# Mutations in a minibinder against dehydrogenase/reductase SDR family member 11

The target is dehydrogenase/reductase SDR family member 11 from Formicidae.

Target sequence: MDRWVSKVALVTGASVGIGAQVTKMLAQKGMRVIAVARRLEKLEELAARIKREHKTEIYPMMCDVCKEEDILRVFKWADDKFGGVDVLVNNAGTVSNESIIDGSTEKYRAIMEVNVIAMAICSREMSRSIKKRKTRGHIINMNRYVEVKYAKIGLF

Starting binder sequence: DPDAEYNDFIRIMAEYILEEEFGEKVEKFTSELDGDIRTMTAEAPKGIVRATRKGNIVNIAVIDK

In silico complex, binder last:
Amino acid sequence: MDRWVSKVALVTGASVGIGAQVTKMLAQKGMRVIAVARRLEKLEELAARIKREHKTEIYPMMCDVCKEEDILRVFKWADDKFGGVDVLVNNAGTVSNESIIDGSTEKYRAIMEVNVIAMAICSREMSRSIKKRKTRGHIINMNRYVEVKYAKIGLF
Amino acid sequence: DPDAEYNDFIRIMAEYILEEEFGEKVEKFTSELDGDIRTMTAEAPKGIVRATRKGNIVNIAVIDK
């Protein structure tokens, strides 16, 4: 199953957690992984670990997915360097989920900016690139939930 | 079969995420096709990773129990 070797992946929110784990997994599959997050130092630490443990490289880039210009810069870089992104992993949204109970409108707007708008812009740029290249691309959207165990509501 | 190869790729990713996030081996894996939507579920005591695929788009839910 080596059709993924040398394919290009972009992982958002890649510095820690699920994003870092997916970045490592994709790199182990022989993919060229562009790992983006706001904390470049954490991305560089991840890159060093992957190189040490698996003898492969990733491509860390600072990107605030709430800033469209950062997203555009990353996709242009990917186009120039590798001919475009083949697999997009939208993961950045998991950073905001633990604060729903806090309940402020400003917090809800920030959540929508990361979980909806940034994902839409990344997906739009991915779709534009694969259409221009006349290739097949894949979009993987990551979400994190906590199982809610409240009183039973209506037994059937 | 390109769809089967991609489904296998997504399965491997879902299992990897489950084991890394929860520190547990996968205890149960299921894959169900309903129309053109495939739902793959990897389950362990502390959590579930569920991947729902339609065409070129996959949604992966990581669920803490």

All structures and effects described here are predicted, and none rests on measured binding.

## Isoleucine 60 to valine

With isoleucine 60 changed to valine, the binder's predicted hold on the target is unchanged from the starting design, which serves as the reference. This position in the binder's fourth strand keeps its backbone hydrogen bonds to target Asn141 and Asn143. The shorter side chain loses target Ile140 but still touches Met142, which appears sufficient.

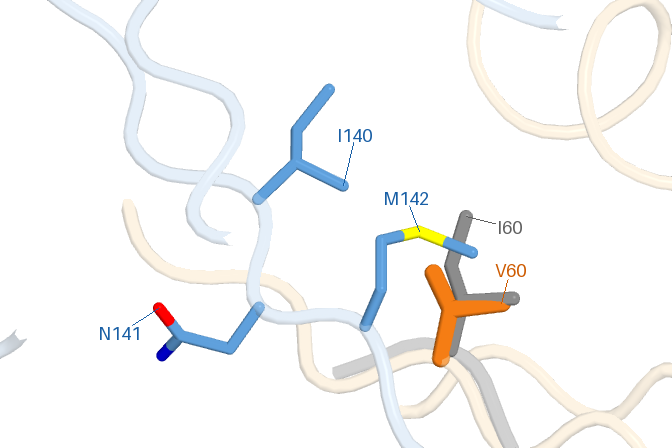
Isoleucine 60 to valine beside target Ile140, Asn141 and Met142, with the old side chain gray, the new one orange and target residues blue. Here and below, any dashes link polar atoms that lie close in one sampled model; some don't hold up in repeat predictions, and the text doesn't count them.

## Glutamate 20 to aspartate

Mutating glutamate 20 to aspartate leaves predicted affinity as it is. Both acids rest against target Gln21 from the binder's first helix, so the extra length of glutamate seems unnecessary.

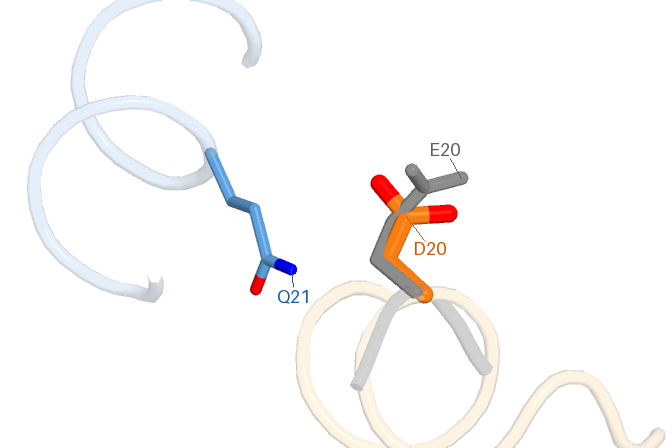
Glutamate 20 to aspartate, with target Gln21.

## Isoleucine 60 to threonine

With isoleucine 60 changed to threonine, predicted affinity sinks below the reference. Like valine, threonine keeps the backbone bonds and target Met142 while losing Ile140. The two are similar in size, so the likely cost is a polar hydroxyl beside these hydrophobic target residues.

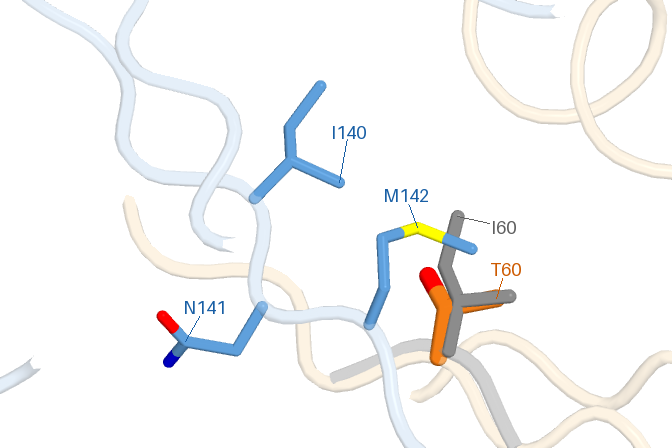
Isoleucine 60 to threonine, with target Ile140, Asn141 and Met142.

## Glutamate 5 to serine

The glutamate 5 to serine candidate is expected to bind about as well as the reference. Near the start of the first helix, serine still touches target Arg3 but cannot form glutamate's salt bridge to it. That charge pair apparently contributes little.

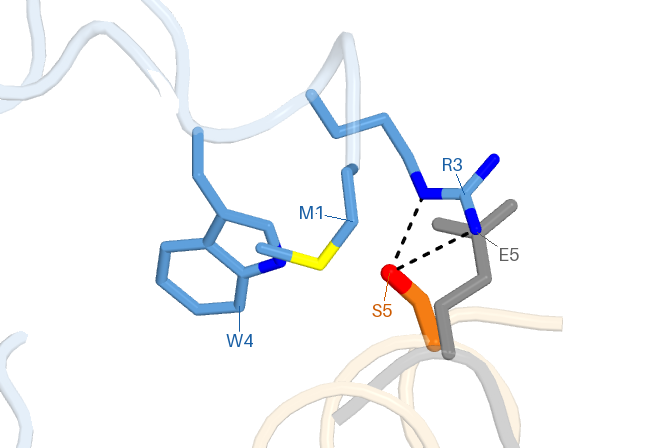
Glutamate 5 to serine, with target Met1, Arg3 and Trp4.

## Methionine 13 to phenylalanine and isoleucine 63 to valine

With methionine 13 changed to phenylalanine and isoleucine 63 to valine, the modelled hold is weaker. In the first helix, Phe13 keeps methionine's contacts with target Met25, Leu26 and Ile140 and adds Val22 and Met142. In the fourth strand, Val63 still meets target Tyr145.

Binder Ile10, Ile12 and Ile17 lose hydrophobic contacts, although others form with target Met1. The rigid ring may displace the helix, but neither mutation is isolated.

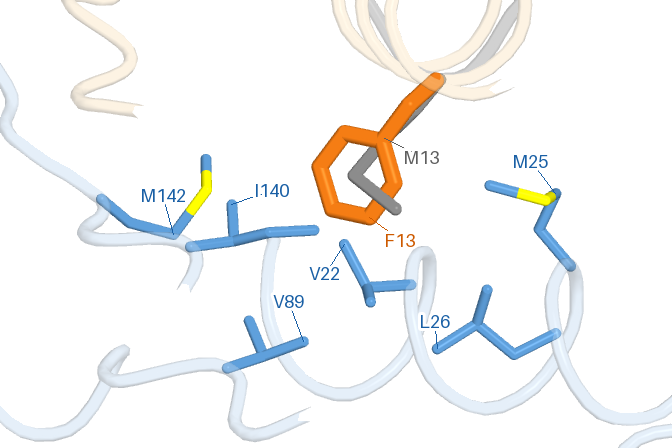
Methionine 13 to phenylalanine, with target Val22, Met25, Leu26, Val89, Ile140 and Met142.

## Glutamate 5 to alanine

Mutating glutamate 5 to alanine has no appreciable effect on computed affinity. Contact with target Arg3 again survives without the salt bridge. Together with the serine result, this suggests that the position needs neither charge nor polarity.

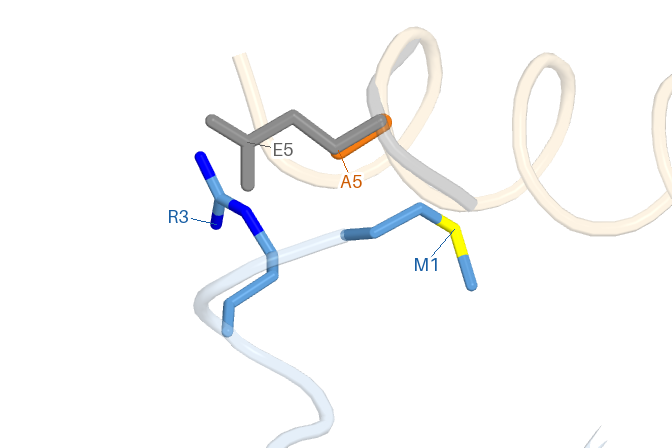
Glutamate 5 to alanine, with target Met1 and Arg3.

## Phenylalanine 9 to histidine and isoleucine 57 to leucine

With phenylalanine 9 changed to histidine and isoleucine 57 to leucine, predicted affinity falls below the reference. In the first helix, Phe9 lies against target Trp4 and Leu26. Histidine gives up Leu26, touches Arg3 and Trp4, and hydrogen-bonds to Asp2 and Trp4.

In the fourth strand, Leu57 presses on target Ile139, which isoleucine only grazes, and binder Asn59 loses its hydrogen bond to target Asn141. A polar ring may suit the hydrophobic patch poorly, though either mutation could be responsible.

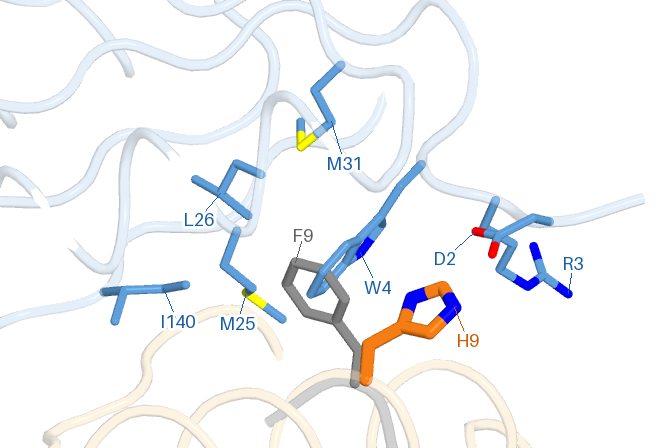
Phenylalanine 9 to histidine, with target Asp2, Arg3, Trp4, Met25, Leu26, Met31 and Ile140.

## Valine 58 to methionine

The valine 58 to methionine candidate is predicted to bind about equally well. This fourth-strand position pairs with target Ile139 and Asn141 through its backbone, and methionine preserves the pairing. Contacts along the binder's first helix shift, with gains and losses that seem to cancel.

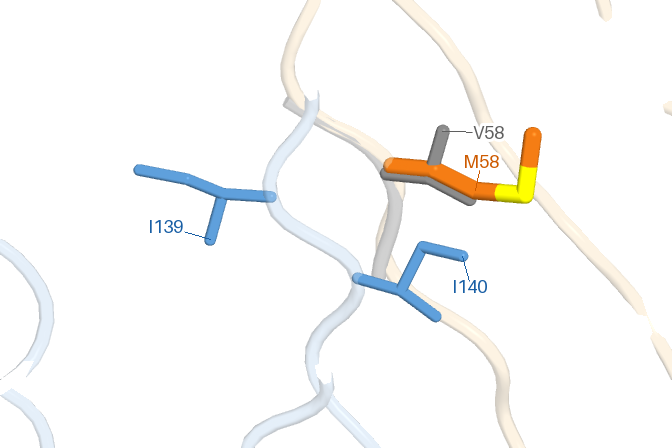
Valine 58 to methionine, with target Ile139 and Ile140.

## Tyrosine 6 to aspartate

With tyrosine 6 changed to aspartate, the predicted hold is stronger, and this candidate becomes the reference. Tyrosine in the first helix simply rests on target Trp4 and His138. Aspartate keeps those contacts, hydrogen-bonds to both residues and forms a salt bridge with target Arg3.

A short acid plausibly complements this site's positive charge and hydrogen-bond donors better than a bulky ring. Binder Phe9 also gains contact with target Met1 and Val87.

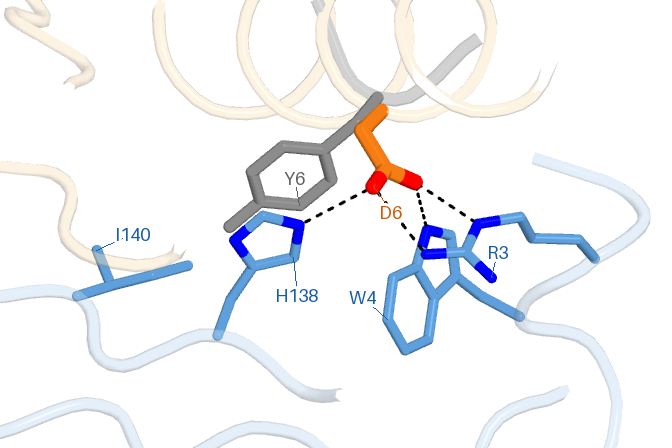
Tyrosine 6 to aspartate, with target Arg3, Trp4, His138 and Ile140.

## Phenylalanine 9 to methionine and valine 58 to threonine

Mutating phenylalanine 9 to methionine together with valine 58 to threonine improves predicted affinity. Both mutations join Asp6 in the new reference. Met9 retains target Met1, Trp4 and Val87, releases Leu26 and Met31, and reaches His138.

Thr58 keeps the strand pairing and exchanges valine's contact with target Ile140 for a hydrogen bond to His138, while binder Asp6 loses its own bond to that histidine. A flexible hydrophobic chain and a short polar one may fit well around His138, but their contributions cannot be separated.

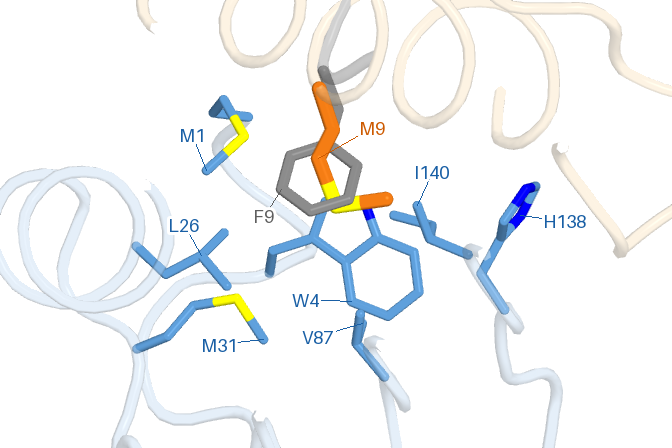
Phenylalanine 9 to methionine, with target Met1, Trp4, Leu26, Met31, Val87, His138 and Ile140.

## Glutamate 21 to aspartate and isoleucine 57 to valine

With glutamate 21 changed to aspartate and isoleucine 57 to valine, computed affinity stays level with the reference. Late in the first helix, Asp21 keeps the salt bridge to target Arg144 but loses Ile18 and the hydrogen bond to Gln21, suggesting that those contacts are dispensable. Val57, like isoleucine, only skims the target strand.

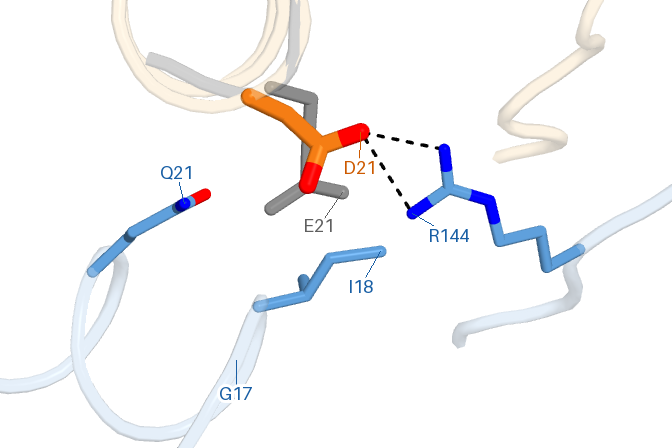
Glutamate 21 to aspartate, with target Gly17, Ile18, Gln21 and Arg144.

## Asparagine 59 to tyrosine

The asparagine 59 to tyrosine candidate is expected to bind about as well as the reference. On the fourth strand, a hydrogen bond to target Asn141 gives way to ring packing against the same residue, apparently an even exchange.

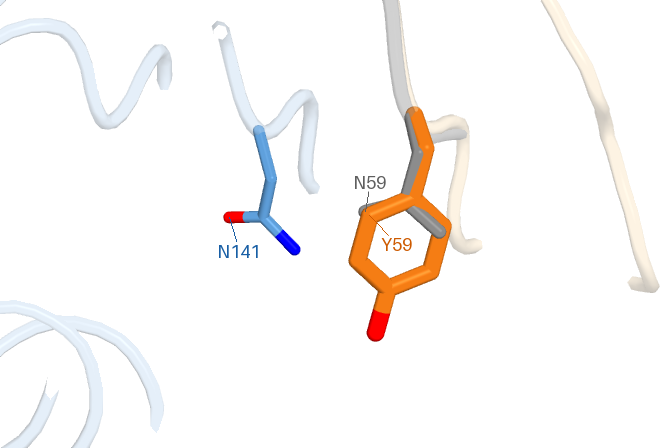
Asparagine 59 to tyrosine, with target Asn141.

## Methionine 13 to glutamine and asparagine 56 to glutamine

With methionine 13 and asparagine 56 both changed to glutamine, the modelled hold is weaker. Gln13 still touches target Met25 and Leu26 but loses Val22 and Ile140. In the loop before the fourth strand, Gln56 preserves the hydrogen bonds to target Arg136 and Ile139 and adds packing on Arg136. A polar amide in the hydrophobic groove at position 13 is the likelier cause, although it is not tested alone.

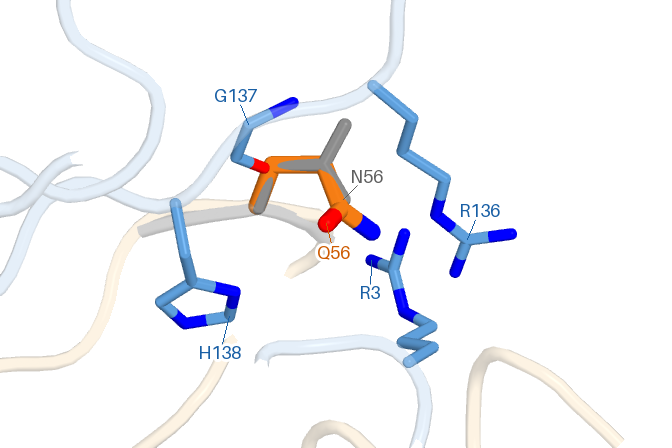
Asparagine 56 to glutamine, with target Arg3, Arg136, Gly137 and His138.

## Proline 2 to glutamate

Mutating proline 2 to glutamate leaves predicted affinity where it was. At the tip of the first helix, glutamate keeps proline's contact with target Arg3 and adds salt bridges to Arg3 and Arg136. Binder acids already engage both arginines, which may explain why further charge brings no benefit.

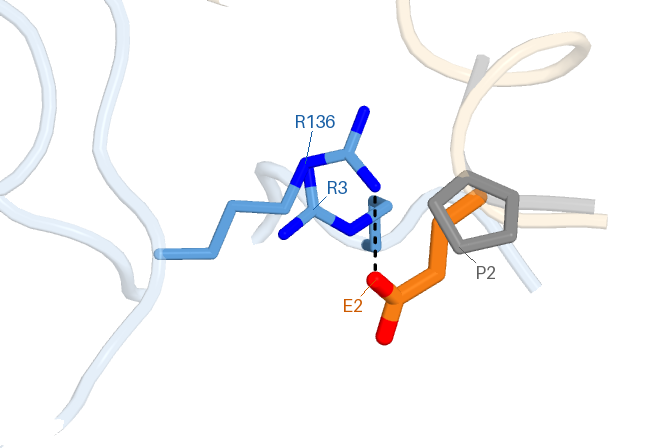
Proline 2 to glutamate, with target Arg3 and Arg136.

## Aspartate 3 to glutamate and tyrosine 16 to phenylalanine

With aspartate 3 changed to glutamate and tyrosine 16 to phenylalanine, predicted affinity remains level with the reference. Both positions lie in the first helix. Glu3 maintains the salt bridge to target Arg136, while Phe16 keeps target Gln21 and Met25 and adds Lys24. Each mutation preserves the chemistry that its position appears to use.

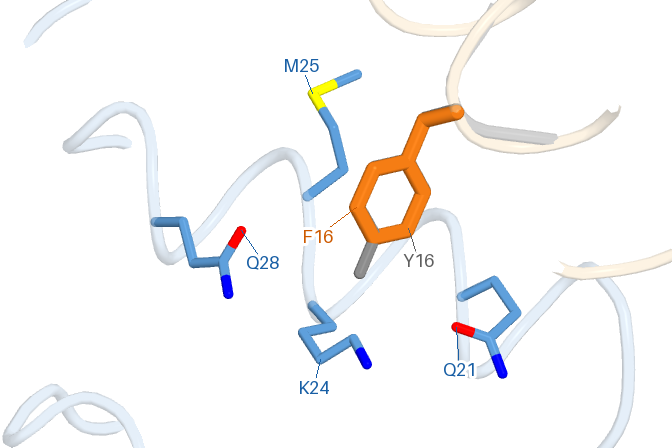
Tyrosine 16 to phenylalanine, with target Gln21, Lys24, Met25 and Gln28.

## Tyrosine 16 to phenylalanine

The candidate with only tyrosine 16 changed to phenylalanine is predicted to bind about equally well. The ring again meets target Gln21, Lys24 and Met25, so the tyrosine hydroxyl appears unnecessary. Binder Ile63 loses contact with target Tyr145 at no evident cost.

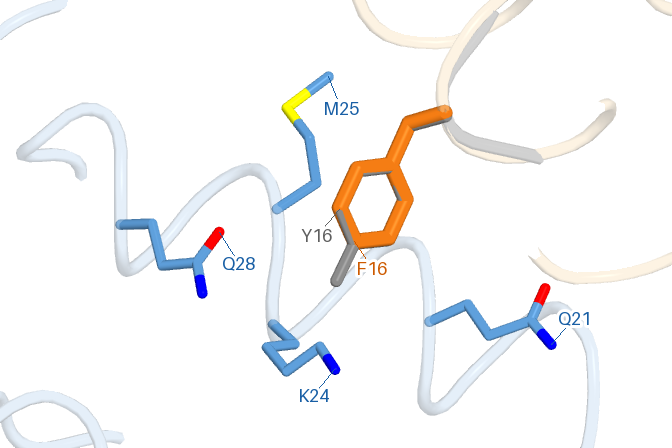
Tyrosine 16 to phenylalanine as a single mutation, with target Gln21, Lys24, Met25 and Gln28.

## Arginine 53 to tyrosine

With arginine 53 changed to tyrosine, the computed hold is weaker. In the binder's third strand, both residues touch target His138, and tyrosine removes a positive charge close to target Arg136, which would ordinarily help.

However, binder Asp6 switches its hydrogen bond from target Trp4 to His138, and binder Asn56 loses its bond to Arg136. Disturbing this polar network may outweigh the relief from repulsion.

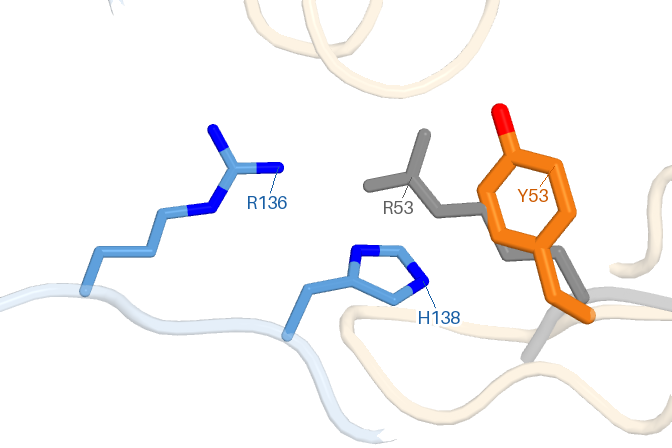
Arginine 53 to tyrosine, with target Arg136 and His138.

## Threonine 58 to glutamine

Mutating threonine 58 to glutamine weakens predicted affinity. Glutamine keeps the strand pairing and the hydrogen bond to target His138, and adds contact with Ile140, so its own contacts do not explain the decline. Elsewhere, binder Asp6 returns to target His138 as binder Arg53 leaves it, and binder Ile12 loses target Lys29.

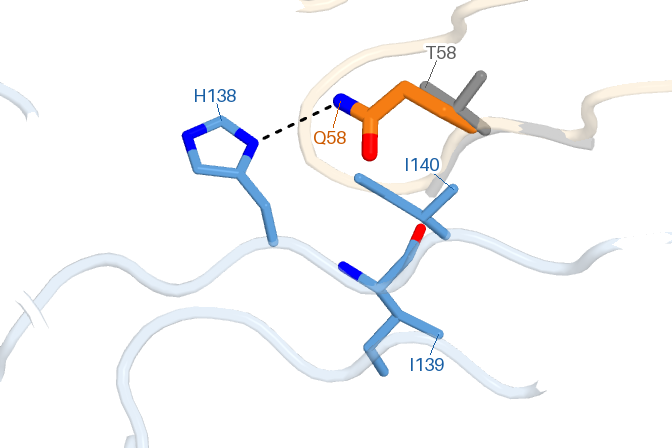
Threonine 58 to glutamine, with target His138, Ile139 and Ile140.

## Final design

The best design carries tyrosine 6 to aspartate, phenylalanine 9 to methionine and valine 58 to threonine. It is predicted to bind far better than the starting design, and its interface is modelled with confidence.

Final binder sequence: DPDAEDNDMIRIMAEYILEEEFGEKVEKFTSELDGDIRTMTAEAPKGIVRATRKGNITNIAVIDK

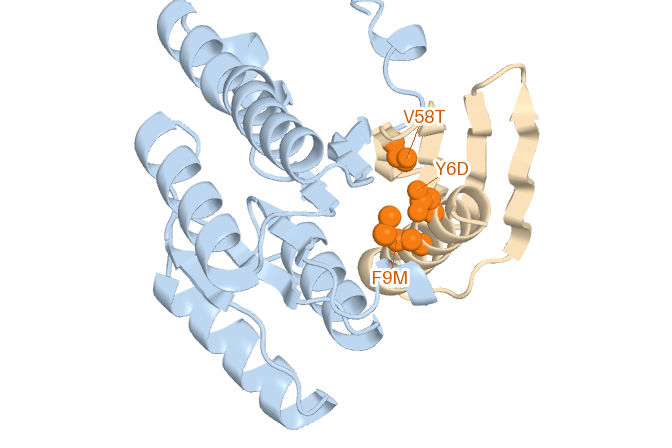
The final complex, with the target pale blue, the binder pale orange and the side chains that differ from the start as orange spheres.

## What the target wants from a binder

The predictions favor a binder strand whose backbone, from Asn56 to Asp64, pairs with the target from Ile139 to Glu147. Position 60 needs a hydrophobic side chain against target Met142, either isoleucine or valine. At position 58, threonine is preferred to glutamine for bonding to target His138.

The adjoining helix covers the target's hydrophobic surface with Met9, Met13 and Ile17, and position 16 accepts tyrosine or phenylalanine. Aspartate at position 6, facing target Arg3, Trp4 and Arg136, gives the only predicted gain traceable to a single mutation. Binder acids at positions 3 and 21 pair with target Arg136 and Arg144, respectively, and tolerate either length. Positions 2, 5, 20 and 59 accept the alternatives tested.

The predictions argue against threonine at position 60, glutamine at 58 and tyrosine in place of Arg53. Histidine at 9 and phenylalanine or glutamine at 13 also look unfavorable, though each appears only alongside another mutation. Extra contacts or salt bridges do not by themselves ensure stronger predicted binding.